The target is FabZ from Legionella pneumophila subsp. pneumophila, the 3-hydroxyacyl-[acyl-carrier-protein] dehydratase of bacterial fatty acid synthesis.

Target sequence: MNESIDINQIFTLLPHRYPFILVDRVIDYKVMEYLIAIKNVTINENFFTGHFPGNPIMPGVLMLEALAQACAILASLSRQPKEGHEFLHYFAGIDNARFKQVVTPGDQLRLEVRLAGQKRDFWRMHGEAYIGDKLACSADLLSAAKEIKK

The starting design is a helical minibinder of 83 residues: SEEERERQMMSVALTLVAQEAFQRNRDDPDLEDAIEEAADELYDELEEADSEEELVGVFRRFLERRGFDESPYRFVYDFFVGQ

Backbone model:
């Protein structure tokens, strides 16, 4: 069963806002298992002003950041904080990062993340970013959640 | 909102510190403990800040005290804070 989450709902799951939010829509997910989201990469992305003048190429570190934001959404959907509390998510680690395709304006990234393990407040996930059928980026990600009072 | 921006700033700051702890301890069986300890210490200091300016100051002094030099993720932090 496909469940979609629009940008307004994403705003309730992440604090990230323009120009640092890198997920436009969740197109499918299953709590405690996986999430598939999209990011439309346009000429209007703020990071193209410096990367690179006259030659817009999405920085690889921002593809990893997009995967991390997808992981945080999956974690937020999968575990609820205590009443009166919230989770403060952070991107604790990256391993085995691979970059296979240059990403430019006009591309749509499909961000696929799946849970590989969970220990205490740490979520080990595998992330892959695609353009159509082509892998652009993959990595193992360690996401963390700190429960804090509102 | 200001509260949302402060949460995002805290998340980015915790990310930098956690990734440094990850790199320093990646082969340690107590990796998660090392990450959590560094993140919790930073959070406790950030929690007392009453403004964006104070958050930046707390974080900068924390980095100086801990001796963190280079991180690929620092680009993301500098980009975000510069907004």
């Amino acid at each position: 069963m496909n469940e979609s989450i629009d940008i307004n709902q994403i705003f309730t799951l992440l604090p990230h806002r323009y120009p640092f939010i890198l997920v436009d829509r969740v197109i499918d997910y299953k709590v405690m298992e996986y999430l598939i989201a999209i990011k439309n990469v346009t000429i209007n992305e703020n990071f193209f002003t410096g990367h690179f003048p006259g030659n817009p190429i999405m920085p690889g570190v921002l593809m990893l950041e997009a995967l991390a934001q997808a992981c945080a959404i999956l974690a937020s959907l999968s575990r609820q904080p205590k009443e009166g509390h919230e989770f403060l998510h952070y991107f604790a680690g990256i391993d085995n990062a691979r970059f296979k395709q240059v990403v430019t304006p006009g591309d749509q990234l499909r961000l696929e993340v799946r849970l590989a393990g969970q220990k205490r407040d740490f979520w080990r996930m595998h992330g892959e970013a695609y353009i159509g059928d082509k892998l652009a980026c993959s990595a193992d990600l360690l996401s963390a959640a700190k429960e804090i009072k509102k | 909102s200001e509260e949302e921006r402060e949460r995002q700033m805290m998340s980015v700051a915790l990310t930098l510190v956690a990734q440094e702890a990850f790199q320093r301890n990646r082969d340690d069986p107590d990796l998660e403990d090392a990450i959590e300890e560094a993140a919790d210490e930073l959070y406790d200091e950030l929690e007392e800040a009453d403004s964006e300016e104070e958050l930046v100051g707390v974080f900068r002094r924390f980095l100086e005290r801990r001796g963190f030099d280079e991180s690929p993720y620092r680009f993301v932090y500098d980009f975000f804070v510069g907004q």

The site on the target centres on the strand from E86 to D95. It is flanked by the H16–F20 loop and E65 on one side, and by F122, K146 and nearby charged residues on the other. All structures and binding outcomes here come from computation, and none from measurement. Each round alters the template, meaning the best design so far. Changed positions always belong to the binder.

Round 1 changes E to R at position 3 and Q to M at position 8, both in helix 1. E3 has no steady contact, and Q8 lies against target H16. The variant is a better predicted binder and becomes the template. R3 forms a salt bridge with target E86 and touches K150, while M8 spreads across H16, R17 and F20. Charge pairing and added nonpolar contact may each help, but their effects cannot be separated.

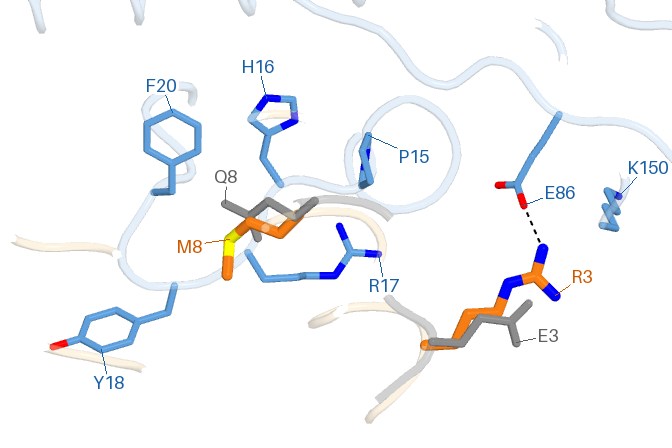
E to R at position 3 and Q to M at position 8 near target H16, R17, F20 and E86, with old side chains gray, new ones orange and target residues blue. Dashes in these pictures mark polar contacts in a single prediction; the description keeps to bonds found in a majority of the models.

Round 2 changes F to Y at position 79 in helix 4, where the ring rests on target Y18 and P19. Predicted binding is about the same, and the template stays. Y79 keeps these partners, and its hydroxyl apparently adds little.

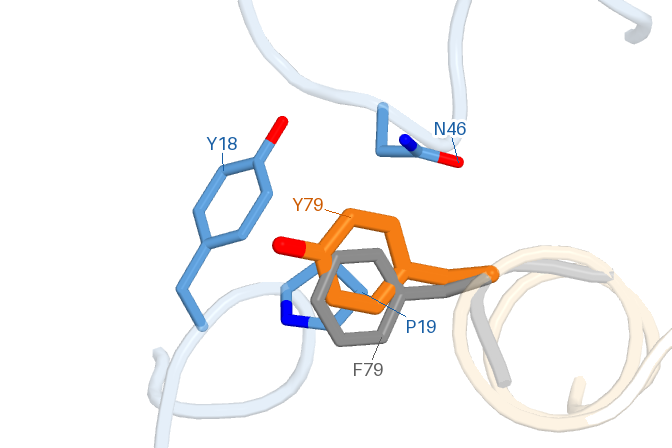
F to Y at position 79, beside target Y18 and P19.

Round 3 changes E to N at position 4 and L to Q at position 55. E4 forms a salt bridge with target R17, whereas L55, in helix 3, has no steady target contact. This design is superior by the score, and both changes carry forward. N4 still touches R17 without the charge pair, and Q55 also lacks a steady partner. Binder R7 gains contact with target L88, and binder I35 with Y90. A small shift in seating could be responsible, though neither change can be credited alone.

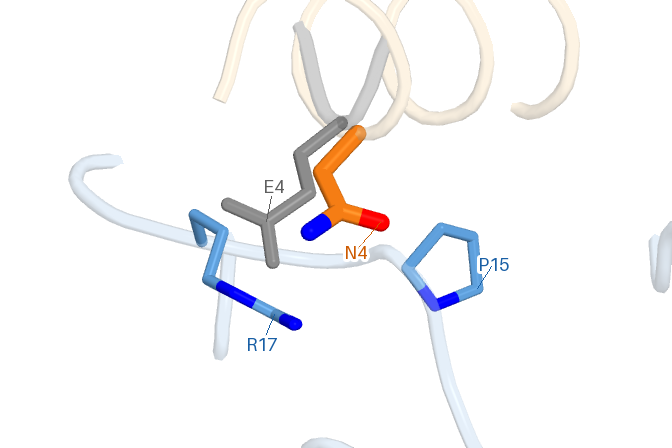
E to N at position 4, near target P15 and R17.

Round 4 changes R to F at position 7 and D to S at position 33. R7 touches target P15, L88 and I148 and pairs with E86, while D33, in helix 2, pairs with R120. The variant is expected to be a far weaker binder and is dropped. It cannot be placed reliably on the target. A rigid ring may fit poorly at position 7, or the D33 salt bridge may matter, but the cause is unresolved.

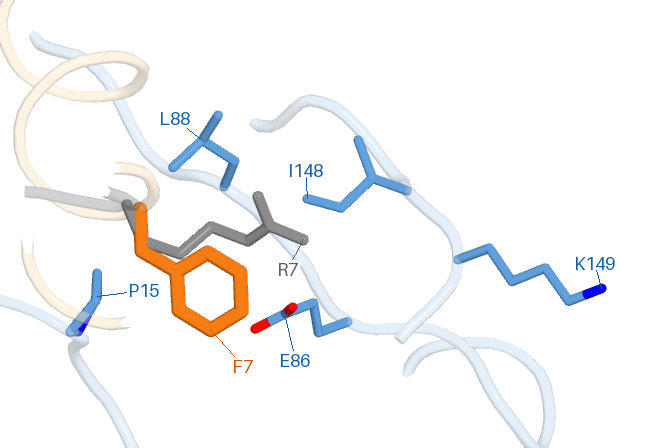
R to F at position 7, overlaid on the template's pose near target P15, E86, L88 and I148.

Round 5 changes F to Y at position 22, which sits in helix 1 against target G93, I94 and L142. The score hardly moves, so F22 remains. Y22 retains G93 and L142 and forms a hydrogen bond with D95, while contacts elsewhere are both gained and lost, including loss of the bond from binder S11 to target H16. Either ring seems to cover this patch adequately.

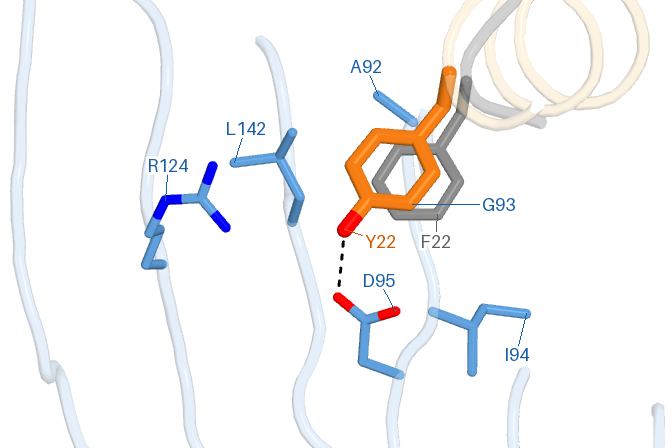
F to Y at position 22, with target G93, I94, D95 and L142.

Round 6 changes F to M at position 22, replacing the same ring over target G93, I94 and L142. The result is a poorer predicted binder and is not kept. M22 reaches only G93, and binder I35 and Y73 lose packing against target Y90 and E65, respectively. Glycine leaves the strand exposed here, and a broad aromatic face probably covers it better than a slender chain.

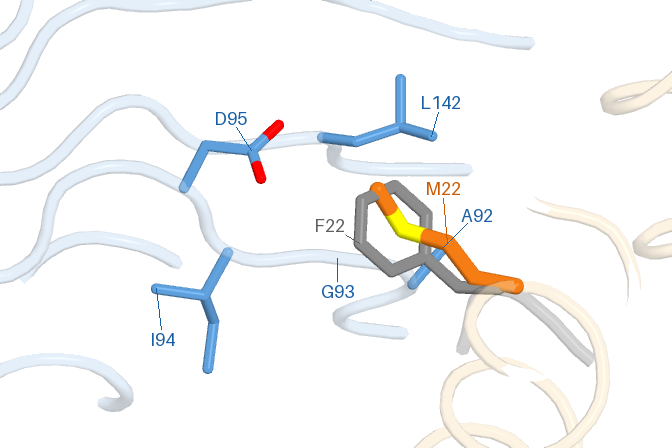
F to M at position 22, with target G93, I94 and L142.

Round 7 changes E to I at position 32 in helix 2. E32 lies on target F122 and forms a salt bridge with R124. Expected binding is essentially unchanged, as is the template. I32 touches F122 and L142, so nonpolar contact may make up for the missing charge pair.

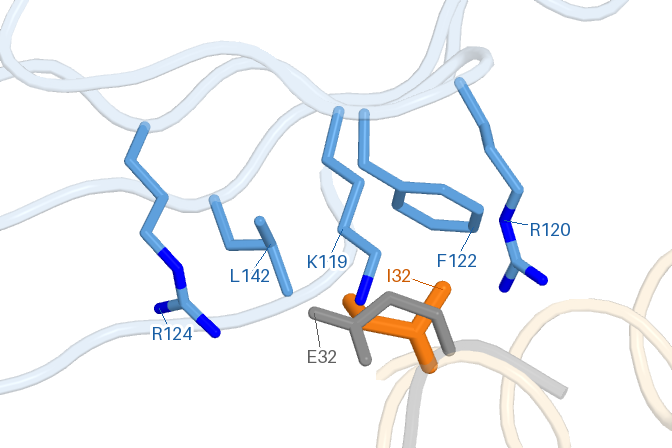
E to I at position 32, near target F122, R124 and L142.

Round 8 changes R to L at position 7, where the arginine contacts target P15, L88 and I148 and pairs with E86. The variant is expected to be a stronger binder and becomes the template. L7 touches only P15. Binder R3 gains a hydrogen bond to the target K149 backbone and binder Y73 reaches L62, although the contacts of M8 with target H16 and I35 with Y90 are lost. Contacts alone do not explain the gain. Possibly R3 already satisfies E86, and a compact leucine lets the helix settle better.

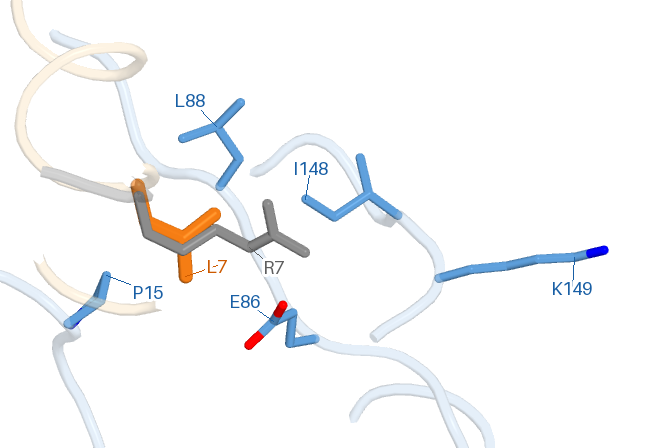
R to L at position 7, near target P15, E86, L88 and I148.

Round 9 changes E to A at position 36 in helix 2. E36 pairs with target R120 but also lies close to the like-charged D121. The design is neither superior nor inferior by the score, and E36 stays. A36 rests on F122. Removing an attraction and a repulsion together may leave the balance unchanged.

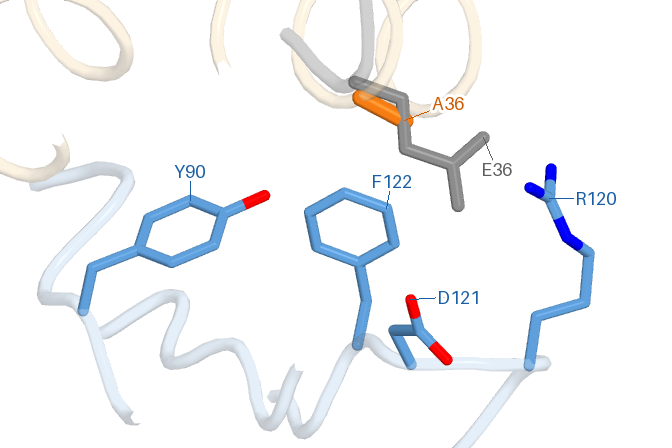
E to A at position 36, near target R120, D121 and F122.

Round 10 changes M to F at position 10, a helix 1 residue lying on target L88. Predicted binding is comparable, and the change is not adopted. F10 also lies on L88, now joined by binder L7. Methionine probably supplies enough nonpolar surface already.

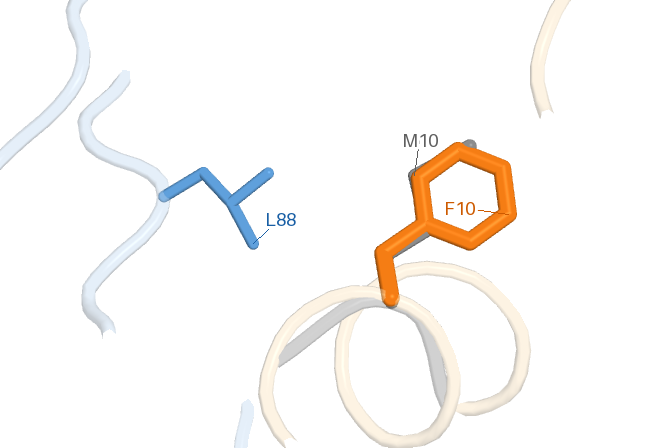
M to F at position 10, beside target L88.

Round 11 changes Y to F at position 43 and F to R at position 75. Y43, in helix 2, touches target L88, K146 and I148, and F75, in helix 4, nestles among P19, F20, N46, F47 and L62. The variant is inferior by the score and is set aside. F43 keeps its partners, but R75 exchanges the largely nonpolar cluster for a hydrogen bond to the T49 backbone. Binder Y73 also loses target V61 and L62. Position 75 is the likelier cause, although it is not tested alone.

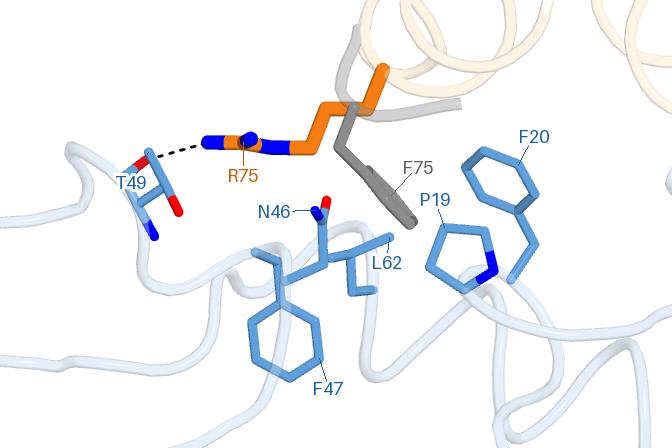
F to R at position 75, with target P19, F20, F47, T49 and L62.

Round 12 changes L to W at position 14, where helix 1 meets target L88 and Y90. A much poorer predicted binder results, and L14 is retained. W14 keeps both partners and extends to K146, but binder Y43 loses L88 and the contacts around helix 4 rearrange. The bulky indole probably crowds a space that leucine already fills.

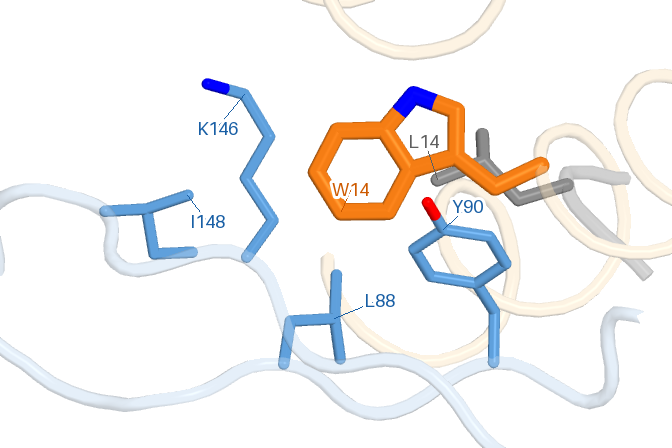
L to W at position 14, with target L88, Y90 and K146.

Round 13 changes M to Q at position 10 and F to M at position 79. M10 contacts target L88, and F79 contacts Y18 and P19. This design is expected to be a weaker binder, so the template stands. Q10 still meets L88, but M79 only grazes P19, and binder Y73 loses target V61 and L62. Since tyrosine is tolerated at position 79, losing the ring is a plausible cause, though the polar Q10 may contribute.

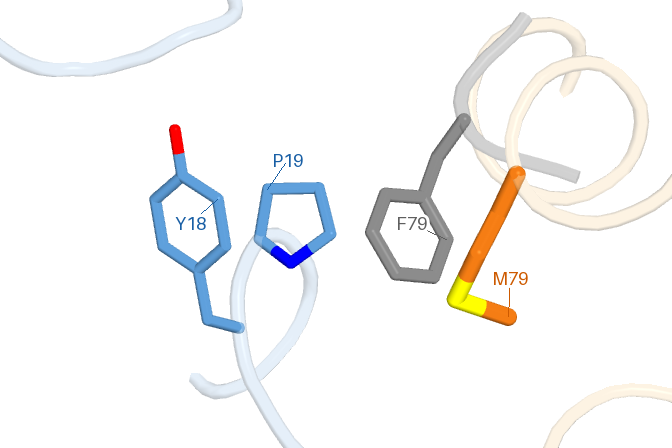
F to M at position 79, beside target Y18 and P19.

Round 14 changes E to T at position 36, again replacing the glutamate near target R120 and D121. The score is about level, and the template is kept. T36 makes only marginal contact with Y90 and F122. Like alanine, it suggests that this glutamate offers little net benefit.

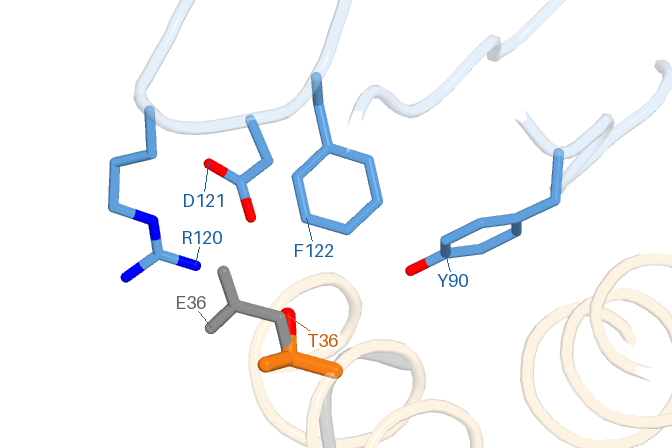
E to T at position 36, near target Y90, R120, D121 and F122.

Round 15 changes R to K at position 3 and F to Q at position 75. R3 engages target E86 and the K149 backbone, and F75 contacts P19, F20, N46, F47 and L62. The variant is a poorer predicted binder and is discarded. K3 keeps the salt bridge but lacks the backbone bond. Q75 just brushes P19, N46 and F47, and binder Y73 again loses target V61 and L62. As with arginine, a polar side chain seems ill suited to position 75, but K3 may share the cost.

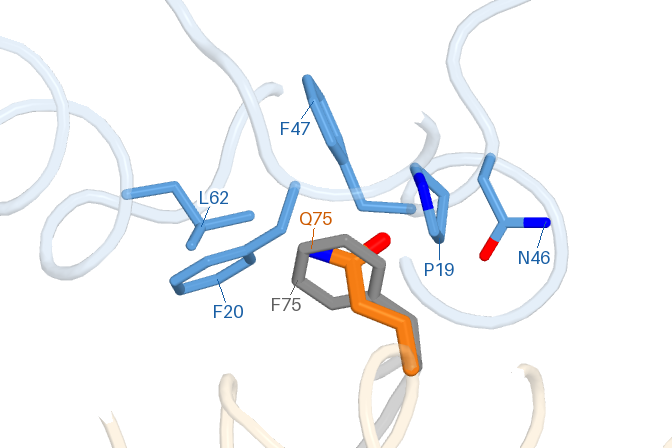
F to Q at position 75, with target P19, F20, N46, F47 and L62.

Round 16 changes A to V at position 18, where helix 1 lies against target Y90 and A92. The design is far inferior by the score, and A18 stays. No reliable bound arrangement emerges. The helix probably passes too close to the strand to admit a branched side chain.

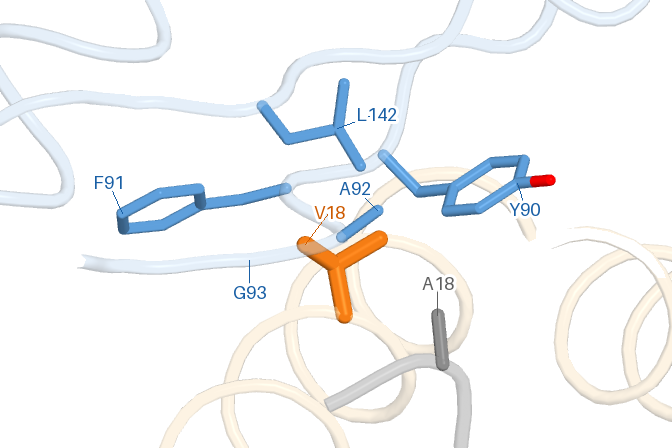
A to V at position 18, overlaid on the template's pose near target Y90 and A92.

The best design is the template from round 8, carrying R3, N4, L7, M8 and Q55. It is expected to be a much stronger binder than the start, and its interface is modelled with confidence.

Final sequence: SERNRELMMMSVALTLVAQEAFQRNRDDPDLEDAIEEAADELYDELEEADSEEEQVGVFRRFLERRGFDESPYRFVYDFFVGQ

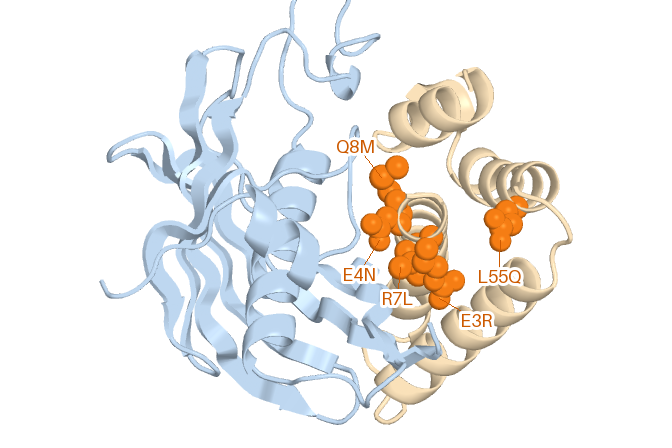
The whole final complex, with the target pale blue, the binder pale orange and side chains that differ from the start as orange spheres.

The predictions favor a binder whose first helix fits closely along the target's central strand. Binder S11, T15 and Q19 form hydrogen bonds to the backbone of target H89 and F91, although these positions are never varied. The fit favors leucine at position 14, alanine at 18 and an aromatic ring at 22. Toward the start of the helix, leucine is preferred to arginine at position 7, while R3 near target E86, N4 near R17 and M8 near F20 are supported only as parts of paired changes.

In helix 4, the predictions favor keeping phenylalanine at position 75 and a ring at 79 against the target's Y18–F20 loop, though the evidence for needing these rings also comes from paired changes. Position 10 accepts methionine or phenylalanine, and the salt bridges at 32 and 36 each appear dispensable. The changes to avoid are added bulk at 14 or 18, loss of the ring at 22, F7 combined with S33, and probably polar residues at 75.